Biochemist: How does a binder grip a site where greasy and aromatic side chains lie among serines, an arginine and several carboxylates? The target is an anti-sigma factor antagonist from a candidate division KSB1 bacterium.

Its sequence is: MQLIANTAEGITTLNLHGKLDSFTSNRLQEELLGLLVEGARKVIVDFSQVDYISSAGIRVFYVAAQRLEEISGRMVFCALPPHVKKIFDIVDMSSEFKIFATPGEAFRHLREEVS

The starting 67-residue minibinder is: MSFFKFSKEVKELIEKRLDAAAEIDAILEQEMRESGDEEERKELIRLIEALHESFGAFMREIKRENQ

This is the structural model for those sequences.
């Protein structure tokens, strides 16, 4: 599992690669929370290269979302492969978070928010 | 209803339920890594999917009770 982060216009896009499971979730959590400590406030999580997500992976995003709320930040998701989208629907995450088909749509959404 | 609108007590309940699910997923995922049998692996995948469904049902009930 790899995470690549890019920031433009105050929006940080995370490109995740591989499996988000019990073997990878602690590192993912450390990296994601570290970005928040470094000042990330508007975050896009791009799932286009994610093969699998388990409950441990889902937990990471609930923890990150709670931290972002505490600092008035935002987290949205994009480019969910069908298998990942199915899991998001099953665990009812789709009702909690905004999910976009593409990173461009997610970016426009966060850029258009009035601060 | 969003996770962020829940009380601290309800958020802790959700976190505990997700921690338990993550622990069970870890056991099943380790068994999948060690399995050489495709039918066993398919059954383990089914169990992981059932765990996701159980958590989803829990979340929908929590949201319904706290509307």
């Amino acid at each position: 599992m790899q995470l690549i982060a890019n920031t433009a216009e105050g929006i940080t896009t995370l490109n995740l690669h591989g499996k988000l499971d019990s073997f990878t979730s602690n590192r993912l959590q450390e990296e994601l929370l570290g970005l928040l400590v470094e000042g990330a406030r508007k975050v896009i999580v791009d799932f286009s290269q994610v093969d699998y997500i388990s409950s441990a992976g889902i937990r990471v995003f609930y923890v990150a979302a709670q931290r972002l709320e505490e600092i008035s930040g935002r987290m949205v998701f994009c480019a969910l492969p069908p298998h990942v989208k199915k899991i998001f629907d099953i665990v009812d995450m789709s009702s909690e978070f905004k999910i976009f088909a593409t990173p461009g749509e997610a970016f426009r959404h966060l850029r258009e928010e009035v601060s | 209803m969003s996770f962020f609108k829940f009380s601290k007590e309800v958020k802790e309940l959700i976190e505990k339920r997700l921690d338990a699910a993550a622990e069970i997923d870890a056991i099943l995922e380790q068994e999948m890594r060690e399995s050489g049998d495709e039918e066993e692996r398919k059954e383990l995948i089914r169990l992981i999917e059932a765990l996701h469904e159980s958590f989803g049902a829990f979340m929908r009930e929590i949201k319904r009770e706290n509307q």

Structural biologist: It uses an N-terminal loop and two helices. All structures and binding outcomes here are computational estimates, not measurements. Each mutant is built on and compared with the best design so far, the reference.

Biochemist: What does F6Y do in the loop?

Structural biologist: F6 has no steady target contact. Computed binding goes up, making this the reference. Y6 lies against target E96 and hydrogen-bonds to it, so the added hydroxyl probably explains the gain.

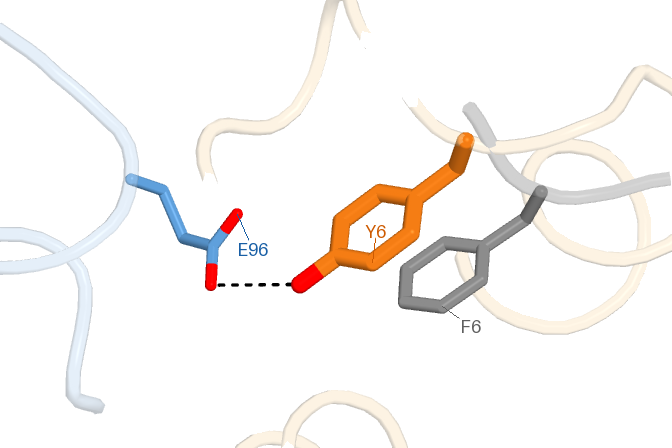
F6Y beside target E96, with the old side chain gray, the new one orange and the target blue. Throughout, dashed lines are the polar contacts of just the one model drawn; the text counts only contacts that most of the models share.

Biochemist: And E29D+R60G?

Structural biologist: E29, in helix 1, hydrogen-bonds to target S22 and S54; R60, in helix 2, rests on target D92. Computed binding falls sharply. D29 keeps S22 but loses S54, and G60 hardly reaches D92. Shorter reach or a glycine-loosened helix could be responsible.

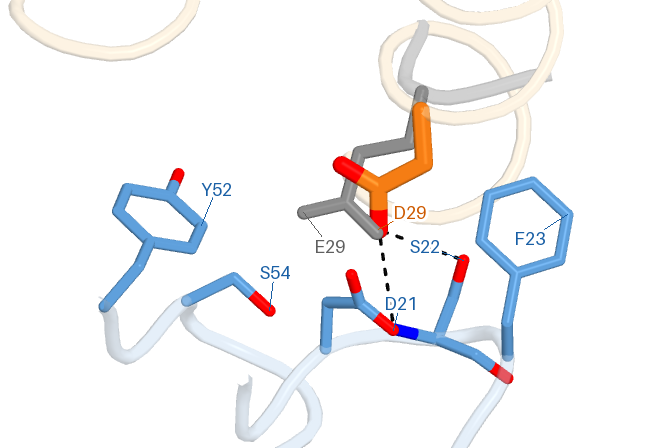
E29D among target D21, S22, F23, Y52 and S54.

Biochemist: What about K63R in helix 2?

Structural biologist: K63 forms a salt bridge with target D92 and a hydrogen bond with S95. Computed binding stays level, so lysine remains. Arginine pairs with both D92 and E96 but loses S95, apparently an even trade.

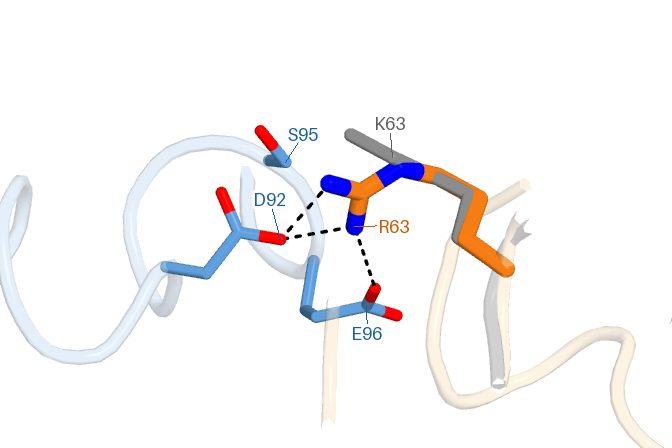
K63R with target D92, S95 and E96.

Biochemist: L18I+A22H, in helix 1?

Structural biologist: L18 nestles against target I58, R59 and Y62, and A22 against A56. The pair is computed to be very unfavorable, with no reliable placement of the binder. Histidine may crowd alanine's spot, or isoleucine's branching may fit poorly.

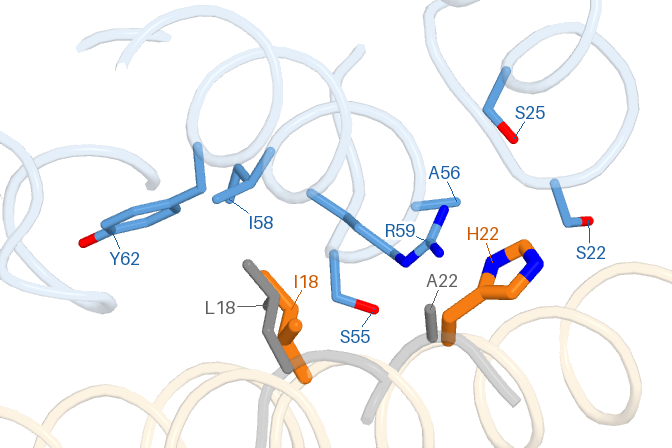
L18I+A22H near target A56, I58, R59 and Y62.

Biochemist: How does E15F+K63R fare?

Structural biologist: E15, in helix 1, lacks a steady partner, while K63 engages target D92 and S95. Computed binding rises, and both changes enter the reference. F15 covers target Y62, V63 and Q66, and R63 bridges D92 and E96. Since K63R alone is neutral, the ring's burial of nonpolar surface is the likely benefit.

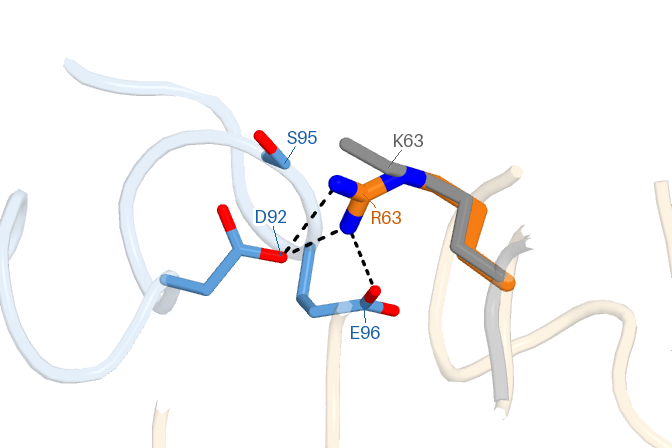
The K63R change beside target D92, S95 and E96.

Biochemist: What of L18K+R33K?

Structural biologist: L18 touches target R59 and Y62; R33, further along helix 1, touches F23. Computed binding drops steeply, and no dependable pose emerges. I suspect the cost of putting positive charge into a packed spot beside R59, though neither change is isolated.

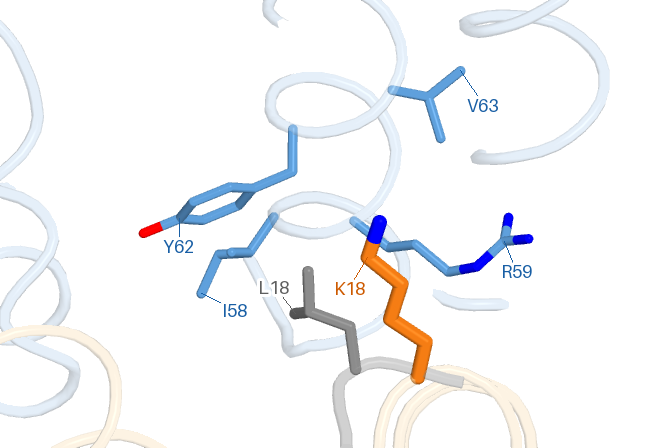
L18K, overlaid on the earlier pose, with target I58, R59, Y62 and V63.

Biochemist: And S2N+A26T?

Structural biologist: Loop residue S2 grazes target S95 and E96, and A26 in helix 1 grazes S22. Computed binding hardly moves, so neither is kept. N2 hydrogen-bonds to the S95 and E96 backbone, and T26 leans on S22. These contacts may be too peripheral to matter.

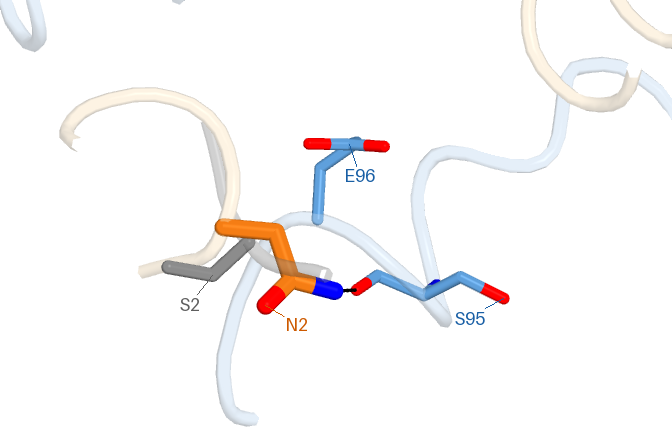
S2N alongside target S95 and E96.

Biochemist: A26K, then?

Structural biologist: Again the alanine only brushes target S22, and computed binding is essentially unchanged. Lysine reaches that serine, suggesting spare room but little to gain.

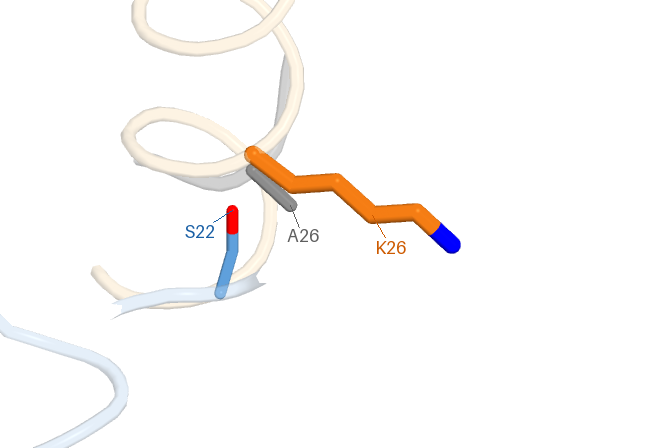
A26K next to target S22.

Biochemist: What happens with Y6N+E29P?

Structural biologist: Y6 bonds to target E96, and E29 engages S22, F23 and S54. This is computed to be strongly unfavorable. Neither replacement holds a contact, and binder R33 leaves F23. Besides removing hydrogen bonds, proline probably distorts helix 1.

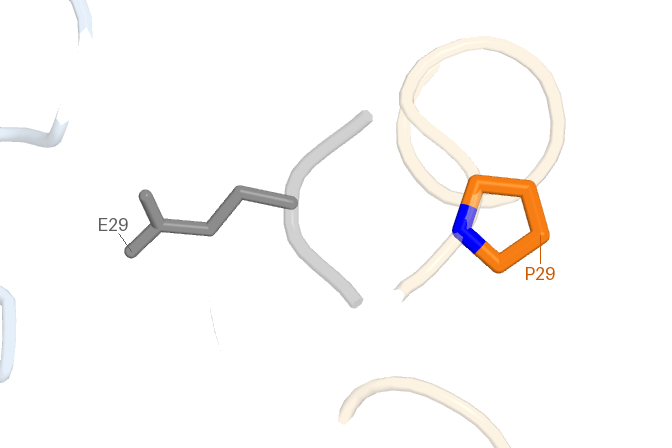
E29P, with the old binder overlaid on the new pose and no target residue close enough to draw.

Biochemist: How about D19M+L51P?

Structural biologist: D19 in helix 1 forms a salt bridge with target R59; L51 in helix 2 skims target S55. Computed binding goes far down. M19 merely lies against R59, and P51 has no stable partner. The lost charge pair, a disrupted helix or both could explain it.

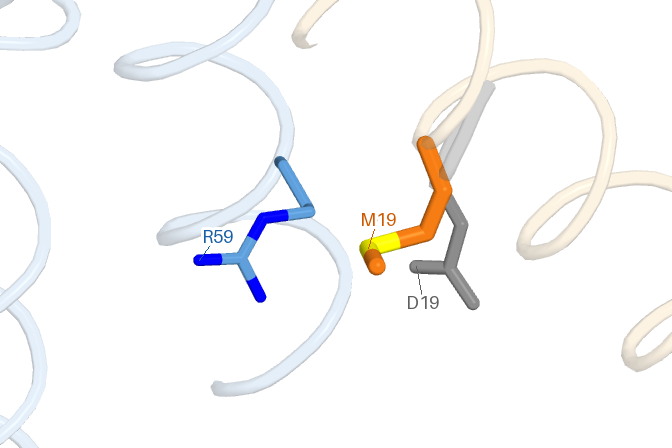
D19M beside target R59.

Biochemist: And D25Y in helix 1?

Structural biologist: D25 hydrogen-bonds to the side chain and backbone of target S55. Computed binding plunges. Tyrosine gives up those bonds, instead bonding to target Y52 and touching S54. This spot, where a target helix begins, seems to prefer a compact carboxylate that can accept backbone hydrogen bonds.

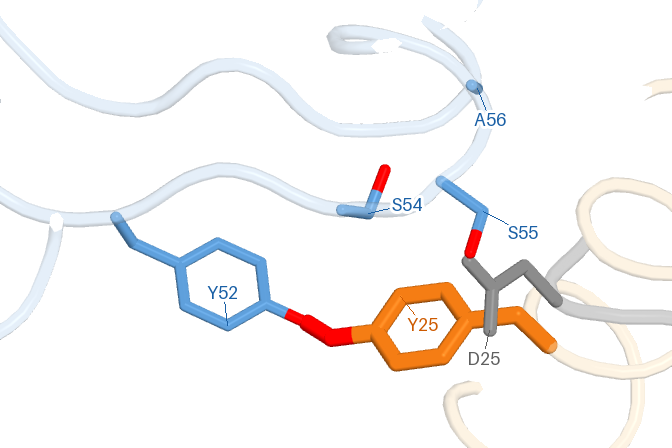
D25Y among target Y52, S54, S55 and A56.

Biochemist: What does A21P do?

Structural biologist: A21 makes only glancing contact with target S55. The change is computed to be highly unfavorable. Proline's contact is just as faint, so the cause is more plausibly strain in helix 1, since proline cannot donate a backbone hydrogen bond.

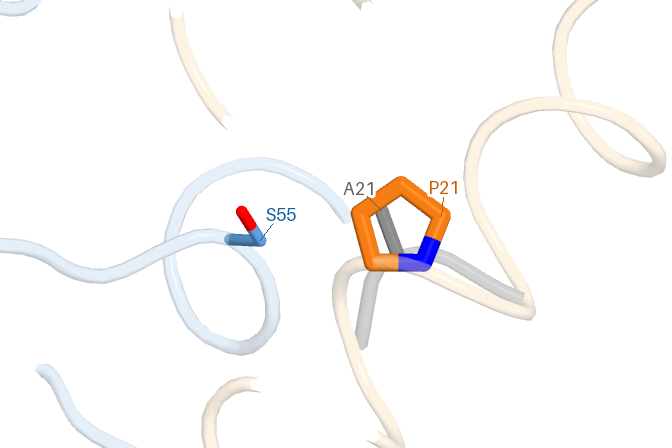
A21P near target S55.

Biochemist: F3Q+H52Q?

Structural biologist: Loop residue F3 sits on target Y62, A65 and Q66, and H52 in helix 2 on V91. Computed binding holds steady, and the reference stands. Q3 bonds to the backbone of target M75, and Q52 retains V91. Binder F4 takes over Y62 and Q66, perhaps compensating for the missing ring.

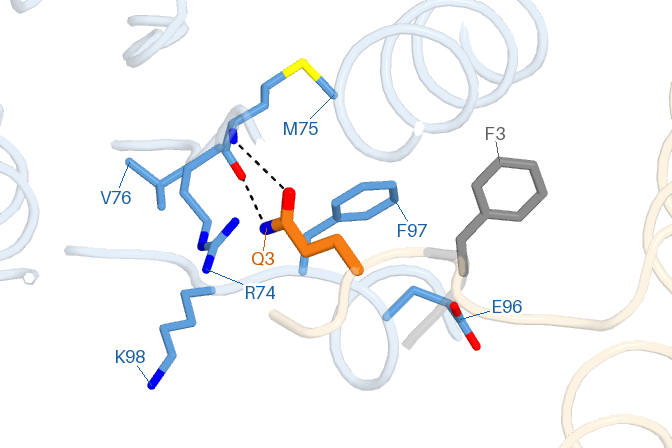
F3Q, with the old binder overlaid on the new pose, near target R74, M75, E96 and F97.

Biochemist: What about Y6N+D19W?

Structural biologist: Y6 contacts target E96, and D19 pairs with R59. Computed binding goes down. N6 still bonds to E96 but no longer packs there, while W19 spreads over target R59 and V63. The added bulk apparently fails to repay what the two positions lose.

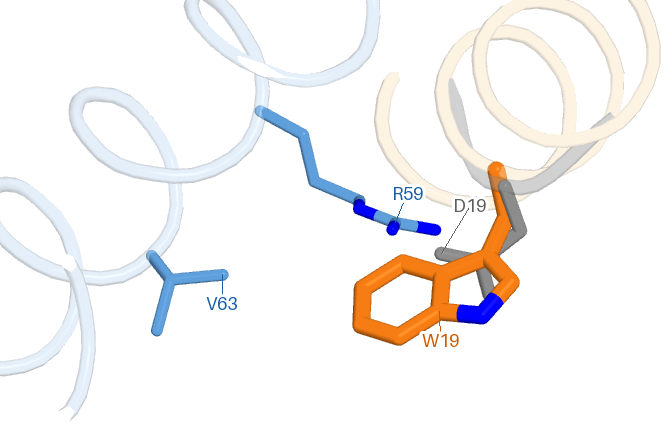
D19W with target R59 and V63.

Biochemist: And F3Q+R33E?

Structural biologist: F3 covers target Y62, A65 and Q66, and R33 meets F23. There is little difference in computed binding, so neither is adopted. Q3 reaches target R74 and M75, binder F4 again fills in, and E33 has no lasting contact. R33's contact looks dispensable.

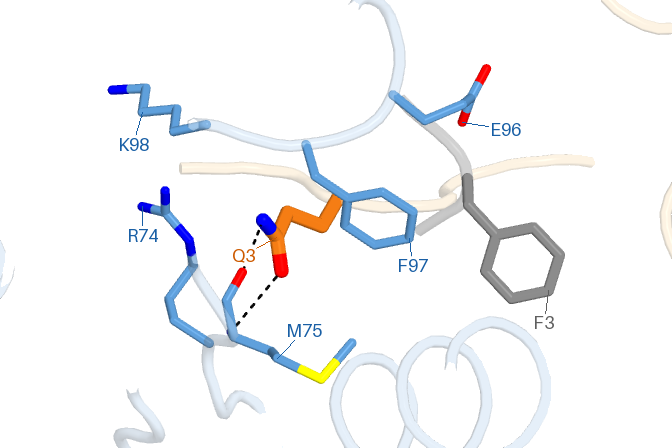
F3Q by target R74, M75, E96 and F97, with the old binder superimposed on the new pose.

Biochemist: How does L18Y+E29Q come out?

Structural biologist: L18 lies against target R59 and Y62, and E29 bonds to S22 and S54. Computed binding declines severely, leaving no trustworthy pose to inspect. Tyrosine may be too large, but the glutamine could contribute too.

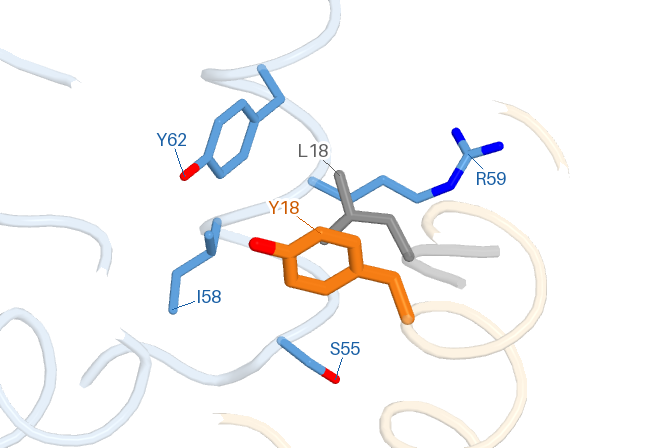
L18Y among target S55, I58, R59 and Y62.

Biochemist: And D19N+A21D?

Structural biologist: D19 has its salt bridge to target R59, and A21 skims S55. The pair is computed to be favorable and becomes the reference. N19 hydrogen-bonds to R59, while binder D21 still scarcely meets S55. Binder D25 shifts its hydrogen bonds from target S55 to S54 and the A56 backbone, and binder H52 regains target I87. Better seating may explain the gain, but neither change can be credited alone.

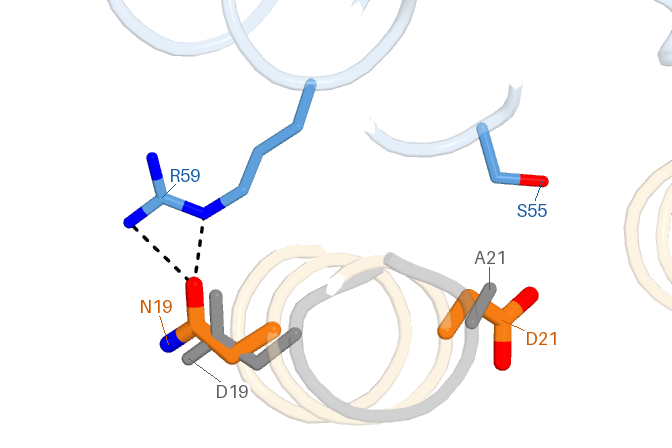
D19N+A21D beside target S55 and R59.

Biochemist: Which design is best overall?

Structural biologist: That one, carrying F6Y+E15F+D19N+A21D+K63R. Its computed binding is far above the start's, and its interface is confidently predicted.

Its sequence is: MSFFKYSKEVKELIFKRLNADAEIDAILEQEMRESGDEEERKELIRLIEALHESFGAFMREIRRENQ

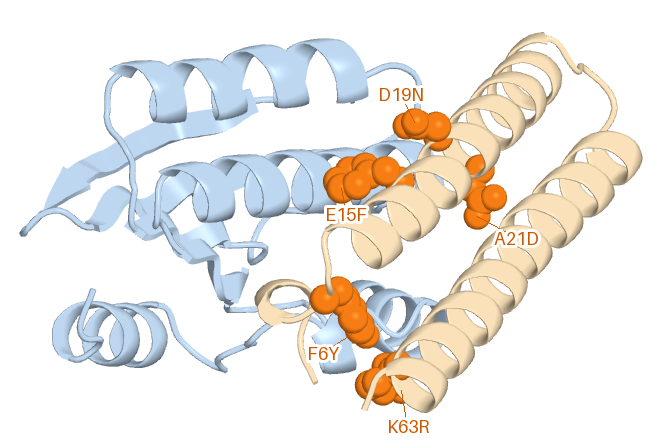
The final complex, with the target pale blue, the binder pale orange and side chains that differ from the start as orange spheres.

Biochemist: So what does this target want from a binder?

Structural biologist: The predictions favor hydrophobic packing around target Y62, supplied by binder F15, L18 and F55 and the loop phenylalanines. Leucine at 18 and a small residue at 22 look safest, although both are only ever changed in pairs. Around the target's serines, the predictions favor aspartate at 25 and the longer glutamate at 29. Target R59 seems to suit a polar partner at 19, which need not be charged. The acidic patch of target D92 and E96 suits tyrosine at 6 and either lysine or arginine at 63.

Binder positions 2, 3, 26, 33 and 52 appear tolerant. The predictions argue against helical prolines, a bulky ring at 25, and giving up polar bonds simply to add contact surface.